# Fitting a minibinder to a Stappiaceae immunity-domain protein

An exposed strand edge poses a double chemical problem: its backbone needs hydrogen-bond partners, while the greasy side chains beside it need cover. Our target, the Immunity MXAN-0049 protein domain-containing protein from Stappiaceae, offers such edges, with polar and basic residues nearby. Every structure and outcome we discuss is computed, and none comes from an assay.

Here is the target: MYAGRAVKPQHIPTKVQWSSKRYLPPDIFQSAGLIFVSDAFKDIIERHEPGVHQFFPVEVAFKDGSFARRMYFFNICNRLDTMDRERATAELIKEIAFEPRTGTFVFSRAKIGSAHAWVDKHVHYGQFFSSQVVDDFKRAGLTGLVVQPYAAL

And here is our 89-residue starting minibinder: VYRLLRDLYVSILEAEKDEDNIYAEFKVIKRKTNKEYLISVKYDKKKDLIYVKDLKTGKEKVYKRSELPFLYILLEDAVYLYNENLYKD

Predicted structure:
């Protein structure tokens, strides 16, 4: 999940409760630190990187326990070193930065290569998407996406 | 490139694993409130139980693994992530 590595399916939850009684979950939401995504989200990721990442079917229930939506637990299965260490000015603690307190993150296009969804080994809980994938999410009108841009040179 | 913003920020302070147990210590920060929690988590493989301890108060609660699927998944990753960061060249 946070490591950019495949997880074992034996302990993956098949049901999750959504916080609302009335409103459907968005196309991406987080609950208890897990990322849940819609069919439309999954289809976009799979179009860019077929068969790379894990999607586990889950039933999302409203707060009262009634059925809300079929979704997926999403796990990125690509761990990369993508930071531009010469241009980035962020301070690293044990080779990791959660959020730069001083300076900034800068990423290398050469190190990213053709990746579209990955975990960066130097950014704590750093799940990243390519601009192409985010553009497709926006064009499709997907809800619940909260992202922050960073330079890739 | 775009980073997904998380609702929780979790730092691994300590992690170890042996034949019987997986153990980690976490600092958890809720993004919207900046509230900080320090916890230790131990999974006992034989009993299939998770022990969660608040490190500030010393209070401990015991759960079945199936009750806390997020903490179990996080714990499985924690040893890998902690050791990789400690020994990176």
């Amino acid at each position: 999940m946070y490591a950019g590595r495949a997880v074992k399916p034996q302990h993956i939850p098949t049901k999750v409760q959504w916080s609302s009684k009335r409103y459907l979950p968005p196309d991406i939401f987080q609950s208890a630190g897990l990322i849940f995504v819609s069919d439309a989200f999954k289809d976009i990721i799979e179009r860019h990187e077929p068969g790379v990442h894990q999607f586990f079917p889950v039933e999302v229930a409203f707060k009262d326990g009634s059925f809300a939506r079929r979704m997926y637990f999403f796990n990125i299965c690509n761990r990369l070193d993508t930071m531009d260490r010469e241009r980035a000015t962020a301070e690293l603690i044990k080779e990791i930065a959660f959020e730069p307190r001083t300076g900034t993150f800068v990423f290398s296009r050469a190190k990213i290569g053709s990746a579209h969804a990955w975990v960066d080994k130097h950014v704590h809980y750093g799940q990243f998407f390519s601009s192409q994938v985010v553009d497709d999410f926006k064009r499709a009108g997907l809800t619940g996406l909260v992202v922050q841009p960073y330079a890739a040179l | 490139v775009y980073r997904l913003l998380r609702d929780l920020y979790v730092s691994i302070l300590e992690a170890e694993k042996d034949e019987d147990n997986i153990y980690a210590e976490f600092k958890v920060i809720k993004r919207k409130t900046n509230k900080e929690y320090l916890i230790s988590v131990k999974y006992d493989k034989k009993k299939d139980l998770i022990y969660v301890k608040d490190l500030k108060t010393g209070k401990e609660k015991v759960y079945k693994r199936s009750e806390l699927p997020f903490l179990y998944i996080l714990l499985e990753d924690a040893v890998y992530l902690y050791n990789e960061n400690l020994y990176k060249d």

The binder's first strand pairs with the backbone of target Gln127, Phe129, Gln148 and Tyr150. The following loop meets target Gln30, and a helix lies across the target's N-terminal region.

## p.Asp7Thr and p.Lys88Asn

Put simply, these two loop mutations are predicted to make the binder stick less tightly. Thr7 keeps the aspartate's backbone hydrogen bond to target Gln30. Asn88 removes a positive charge near target Lys121 and finds no lasting partner. Relieving repulsion ought to help, so the contacts don't explain the loss. We keep the starting design.

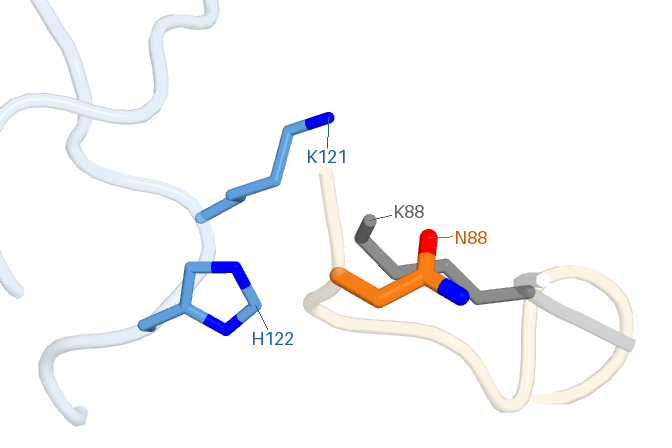
Here is p.Lys88Asn, with the old binder laid onto the new pose, the old side chain gray, the new one orange, and target Lys121 and His122 blue. Throughout, dashed lines are the polar contacts of just the one model drawn; the text goes by what most predictions agree on, which may be fewer bonds.

## p.Leu86Glu

When p.Leu86Glu is introduced, the modelled complex is tighter. This loop leucine only grazes target Lys94, and the glutamate makes no steady contact. Perhaps a carboxylate suits an exposed spot near basic residues better than a hydrocarbon does. We carry Glu86 forward.

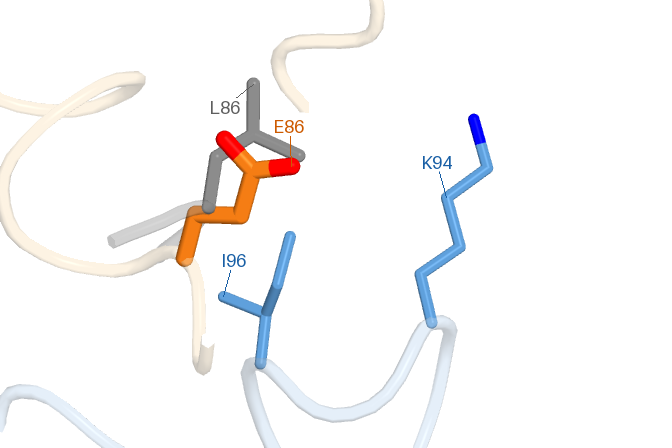
We see p.Leu86Glu with target Lys94 and Ile96.

## p.Tyr9Phe and p.Glu84Asp

With this pair, predicted binding deteriorates versus the best design so far. On the binder's second strand, residue 9 loses its hydroxyl and trades target Tyr125 for Pro100, staying against Arg101. In the helix, the shorter Asp84 gives up salt bridges to target Arg79 and Lys121. We cannot apportion the blame, and neither mutation stays.

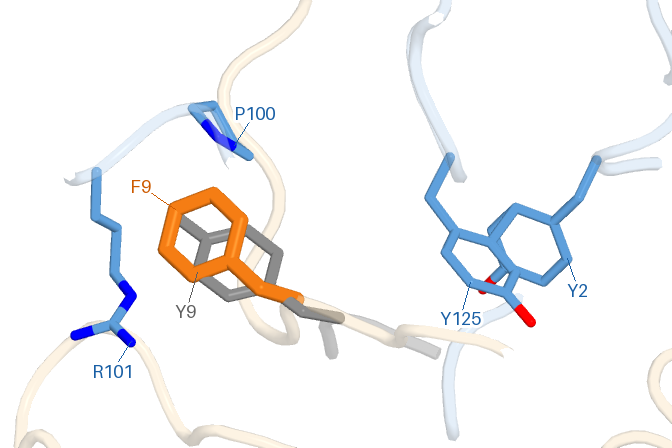
This is p.Tyr9Phe among target Tyr2, Pro100, Arg101 and Tyr125.

## p.Leu74Phe

Against the target, the p.Leu74Phe candidate is predicted to perform worse than the best design so far. The helix leucine touches target Met1, while the ring also reaches target Tyr2, Gly33, Leu34 and Tyr125. Meanwhile, binder Arg3 loses its contact with target Pro100 and its hydrogen bond to Tyr150. In this background, local packing may come at a cost elsewhere. We set the candidate aside.

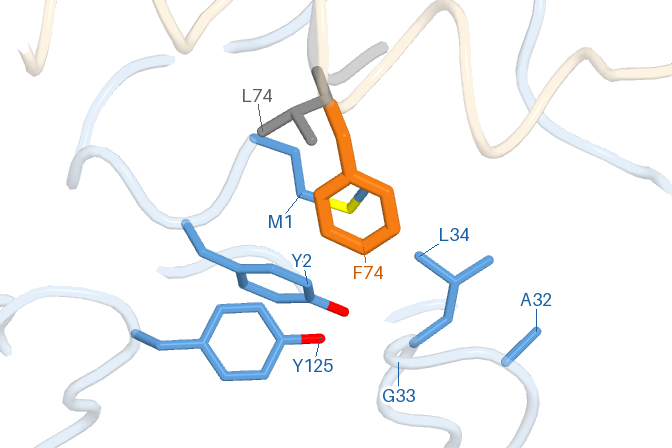
Target Met1, Tyr2, Gly33, Leu34 and Tyr125 frame p.Leu74Phe.

## p.Arg6Ser

The thing to know about p.Arg6Ser is that it weakens the computed interaction. From the binder's first loop, arginine hydrogen-bonds to target Gln30, Gln127 and the Gly33 backbone, and lies against Ile35. Serine merely rests on Gln30, and binder Leu5 and Asp7 lose their backbone bonds to that glutamine. Arginine's reach and multiple donors probably organize the loop, so it stays.

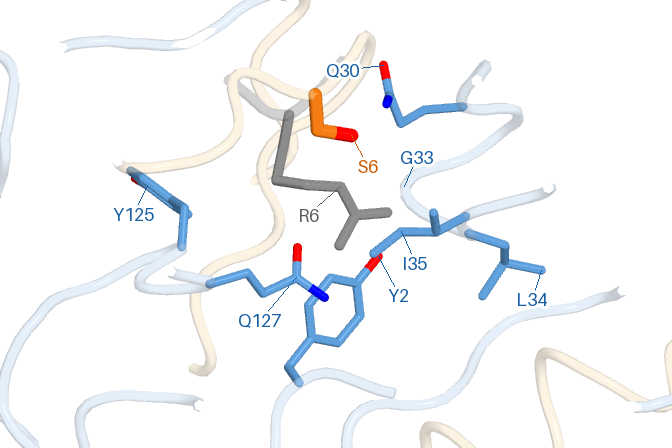
Here p.Arg6Ser appears with target Gln30, Gly33, Ile35 and Gln127.

## p.Arg3Gln

If we introduce p.Arg3Gln in the first strand, the predicted verdict is impaired binding. Glutamine preserves the backbone pairing with target Gln148 and the packing against Phe128 and Tyr150. It gains a hydrogen bond to the target's Tyr125 backbone, but loses the one to Tyr150 and the Pro100 contact. A long cation may suit these aromatic surroundings better. We retain Arg3.

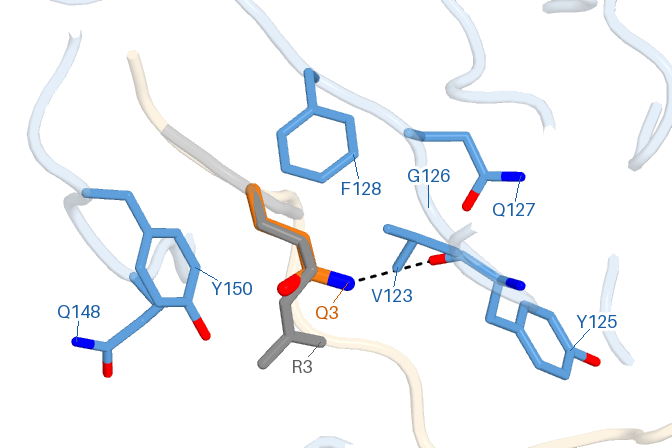
We see p.Arg3Gln beside target Tyr125, Phe128, Gln148 and Tyr150.

## p.Asp7His

Put simply, p.Asp7His loosens the predicted grip. The loop aspartate sits against target Gln30 and bonds to it through its backbone, whereas histidine hardly reaches it. Threonine kept those contacts in a candidate that also lost ground, so aspartate's charge or shape may matter, though that candidate had another mutation. Asp7 stays.

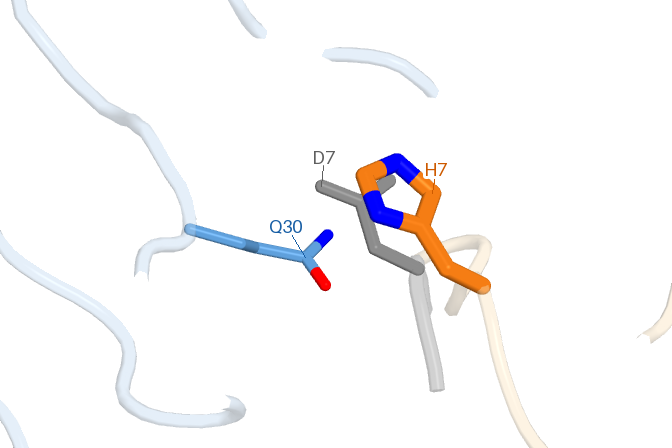
This view shows p.Asp7His and target Gln30.

## p.Pro69Asp and p.Leu81Val

When these two helix mutations are introduced, the complex is predicted to be tighter. Pro69 rests on target Pro13, while Asp69 instead hydrogen-bonds to target His11. Leu81 leans on target Ala3, which the smaller valine only brushes. The new polar bond is a plausible explanation, but neither mutation is tested alone. Both go forward.

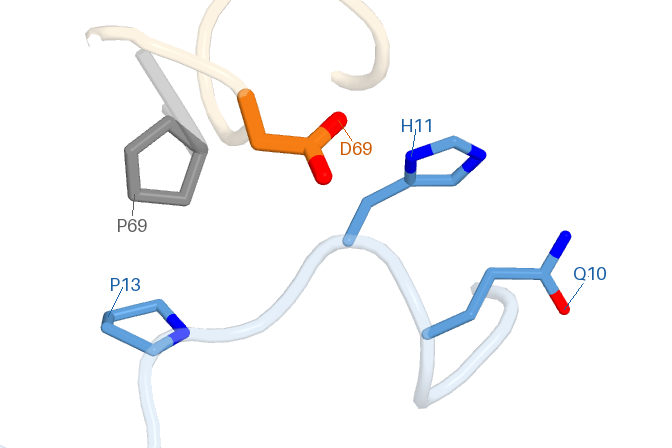
Here is p.Pro69Asp near target Gln10, His11 and Pro13.

## p.Arg3Ala and p.Leu4Gln

With these first-strand mutations, predicted binding falls far below the best design so far. Both positions keep their backbone pairing. However, Ala3 loses target Pro100 and the hydrogen bond to Tyr150, and Gln4 exchanges packing on target Ile28, Ile35 and Phe129 for a hydrogen bond to Gln127. Pairing apparently needs support from the side chains. We discard both.

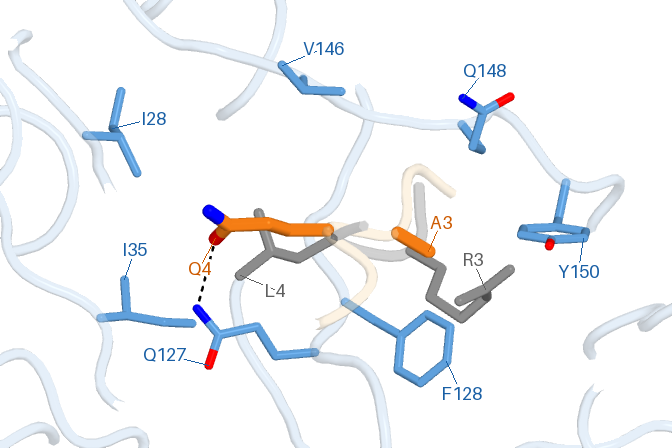
We see p.Arg3Ala and p.Leu4Gln with target Ile28, Ile35, Gln127, Phe128 and Tyr150.

## p.Leu13Phe and p.Tyr82Gln

This candidate is expected to perform far worse than the best design so far. Leu13, on the second strand, lies against target Lys94, and Tyr82, in the helix, covers target Ile96. Neither replacement holds a steady contact. Releasing this target loop may be costly, or the binder's own packing may suffer. Neither mutation is kept.

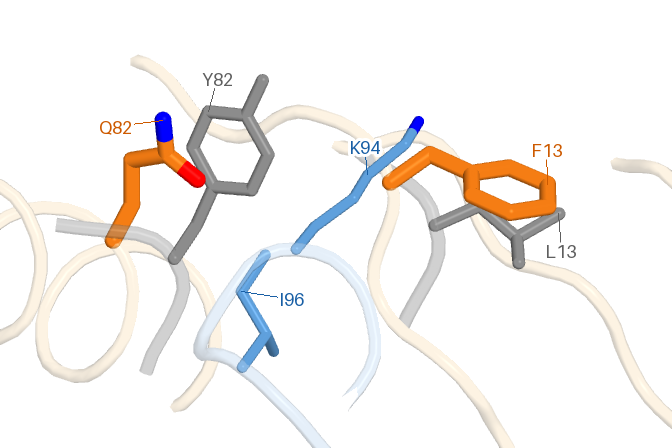
Target Lys94 and Ile96 accompany p.Leu13Phe and p.Tyr82Gln.

## p.Tyr2Leu and p.Glu14Asp

The thing to know about these two strand mutations is that they greatly weaken the modelled interaction. Binder Leu2 keeps tyrosine's backbone bond to target Phe129 and its neighbours Ser131, Val134, Val147 and Pro149. Asp14 loses only a glancing touch on target Ile96. Nearby, binder Val1 loses its bond to target Ser131. Leucine may fill the site less well, but the contacts hardly explain so large a drop. We keep neither.

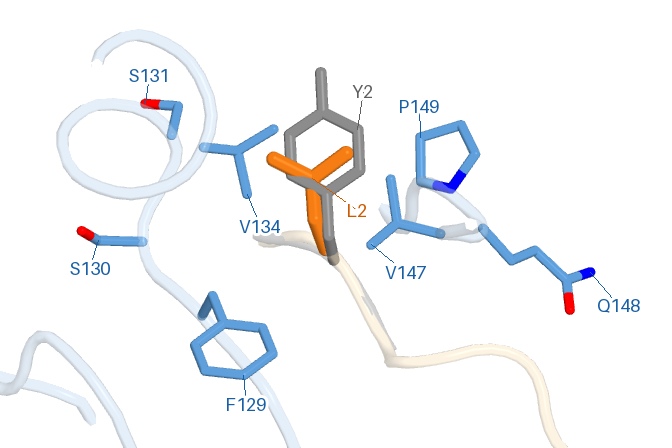
This is p.Tyr2Leu among target Phe129, Ser131, Val134, Val147 and Pro149.

## p.Leu74Phe and p.Glu84Ala

If we introduce this helix pair, the predicted verdict is improvement. Leu74 now touches target Tyr2, and phenylalanine adds target Met1, Gly33 and Leu34. Ala84 surrenders the salt bridges to target Arg79 and Lys121, but binder Glu86 picks up Arg79, perhaps making Glu84 dispensable.

Remember that p.Leu74Phe alone fared worse. The difference could lie with Ala84, or with Asp69 and Val81, acquired since. We carry both mutations forward.

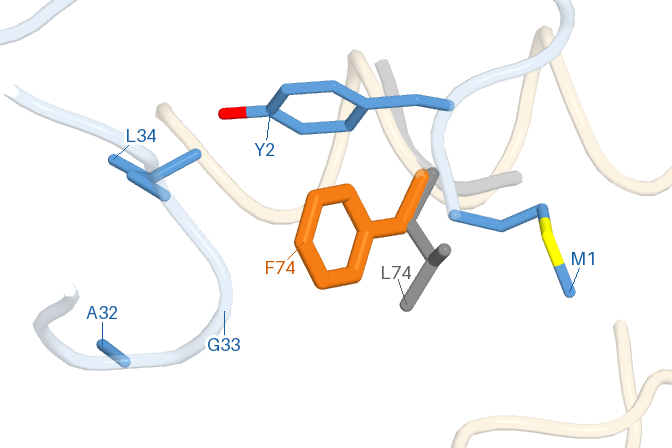
Here p.Leu74Phe sits by target Met1, Tyr2, Ala32, Gly33 and Leu34.

## p.Tyr72Trp and p.Glu76Asp

Put simply, these helix mutations are predicted to make the binder stick far less tightly. Trp72 lies on target His11, as tyrosine does. Glu76 skims target Lys8, whereas Asp76 gains a salt bridge and a backbone hydrogen bond to target Arg5. Binder Glu86 loses a backbone bond to target His122, but the size of the setback remains unexplained. We drop the pair.

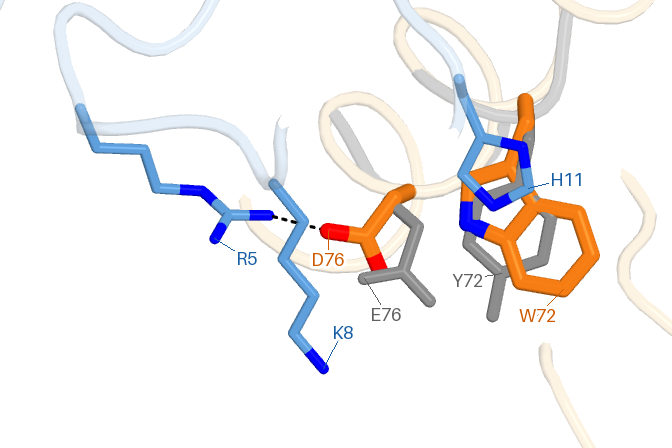
We see p.Tyr72Trp and p.Glu76Asp with target Arg5, Lys8 and His11.

## p.Leu5Val and p.Phe74Tyr

When these mutations are introduced, predicted binding is about the same. In the loop, Val5 keeps the backbone bonds to target Gln30 and Val146 but no longer touches Gln148. In the helix, Tyr74 hydrogen-bonds to the backbone of target Met1, Ala32 and Gly33, while losing target Tyr2 and Leu34. Gains and losses may cancel, and the best design so far stands.

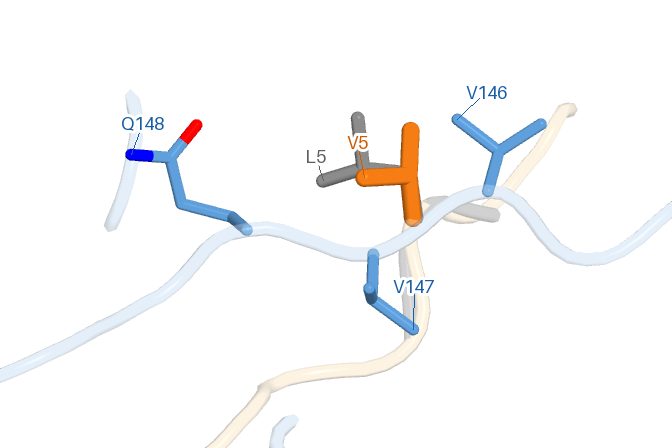
This view shows p.Leu5Val beside target Val146, Val147 and Gln148.

## p.Val1Leu and p.Phe74Tyr

With this pair, computed binding deteriorates sharply versus the best design so far. Val1 opens the first strand against target Phe107, Trp118 and Tyr150; leucine also reaches target Ile112, Phe128, Ala151 and Ala152. Tyr74 again bonds to target Ala32 and Gly33. Since Tyr74 was tolerated alongside Val5, we might suspect that Leu1 crowds its pocket, though no candidate isolates it. Neither is retained.

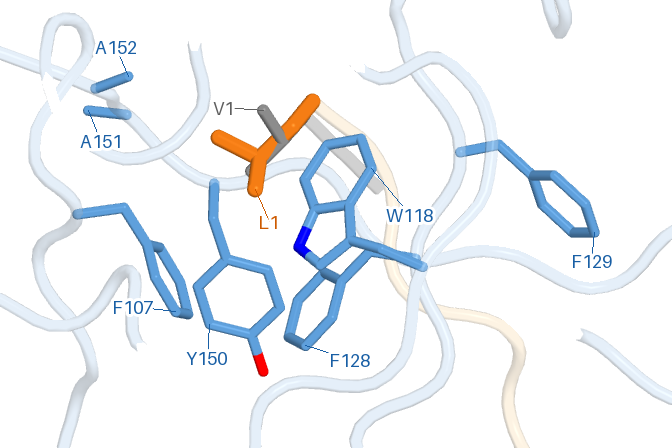
Here is p.Val1Leu among target Phe107, Trp118, Phe128, Tyr150 and Ala152.

## The resulting design

The best design overall carries p.Pro69Asp, p.Leu74Phe, p.Leu81Val, p.Glu84Ala and p.Leu86Glu, and is predicted to bind far better than the start, with a confidently modelled interface.

Its sequence is: VYRLLRDLYVSILEAEKDEDNIYAEFKVIKRKTNKEYLISVKYDKKKDLIYVKDLKTGKEKVYKRSELDFLYIFLEDAVYVYNANEYKD

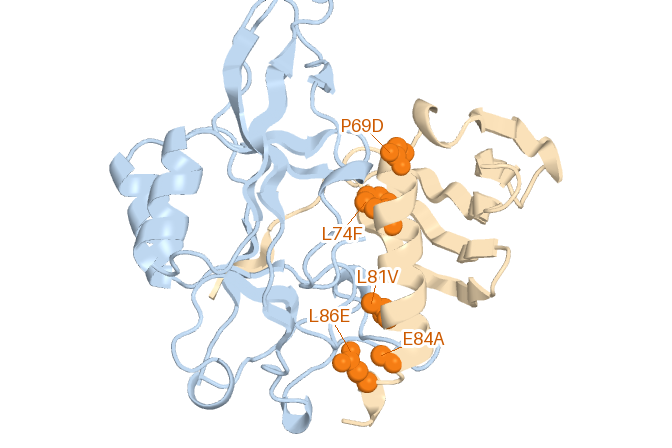
The whole final complex shows the target in pale blue, the binder in pale orange, and side chains that differ from the start as orange spheres.

So what does this target want? The predictions favor a paired binder strand with compact Val1, aromatic Tyr2, long cationic Arg3 and hydrophobic Leu4. The next loop does best with an aliphatic residue at 5, followed by Arg6 and Asp7 around target Gln30.

Along the binder's helix and tail, they favor Asp69 facing target His11, Phe74 in company with Val81 and Ala84, and Glu86 by target Arg79 and Lys121. They also favor keeping binder Leu13, Tyr72 and Tyr82, although much of this evidence comes from paired mutations.

They argue against shortening binder Arg3 or Arg6, making position 4 polar, or adding bulk simply because it touches more of the target.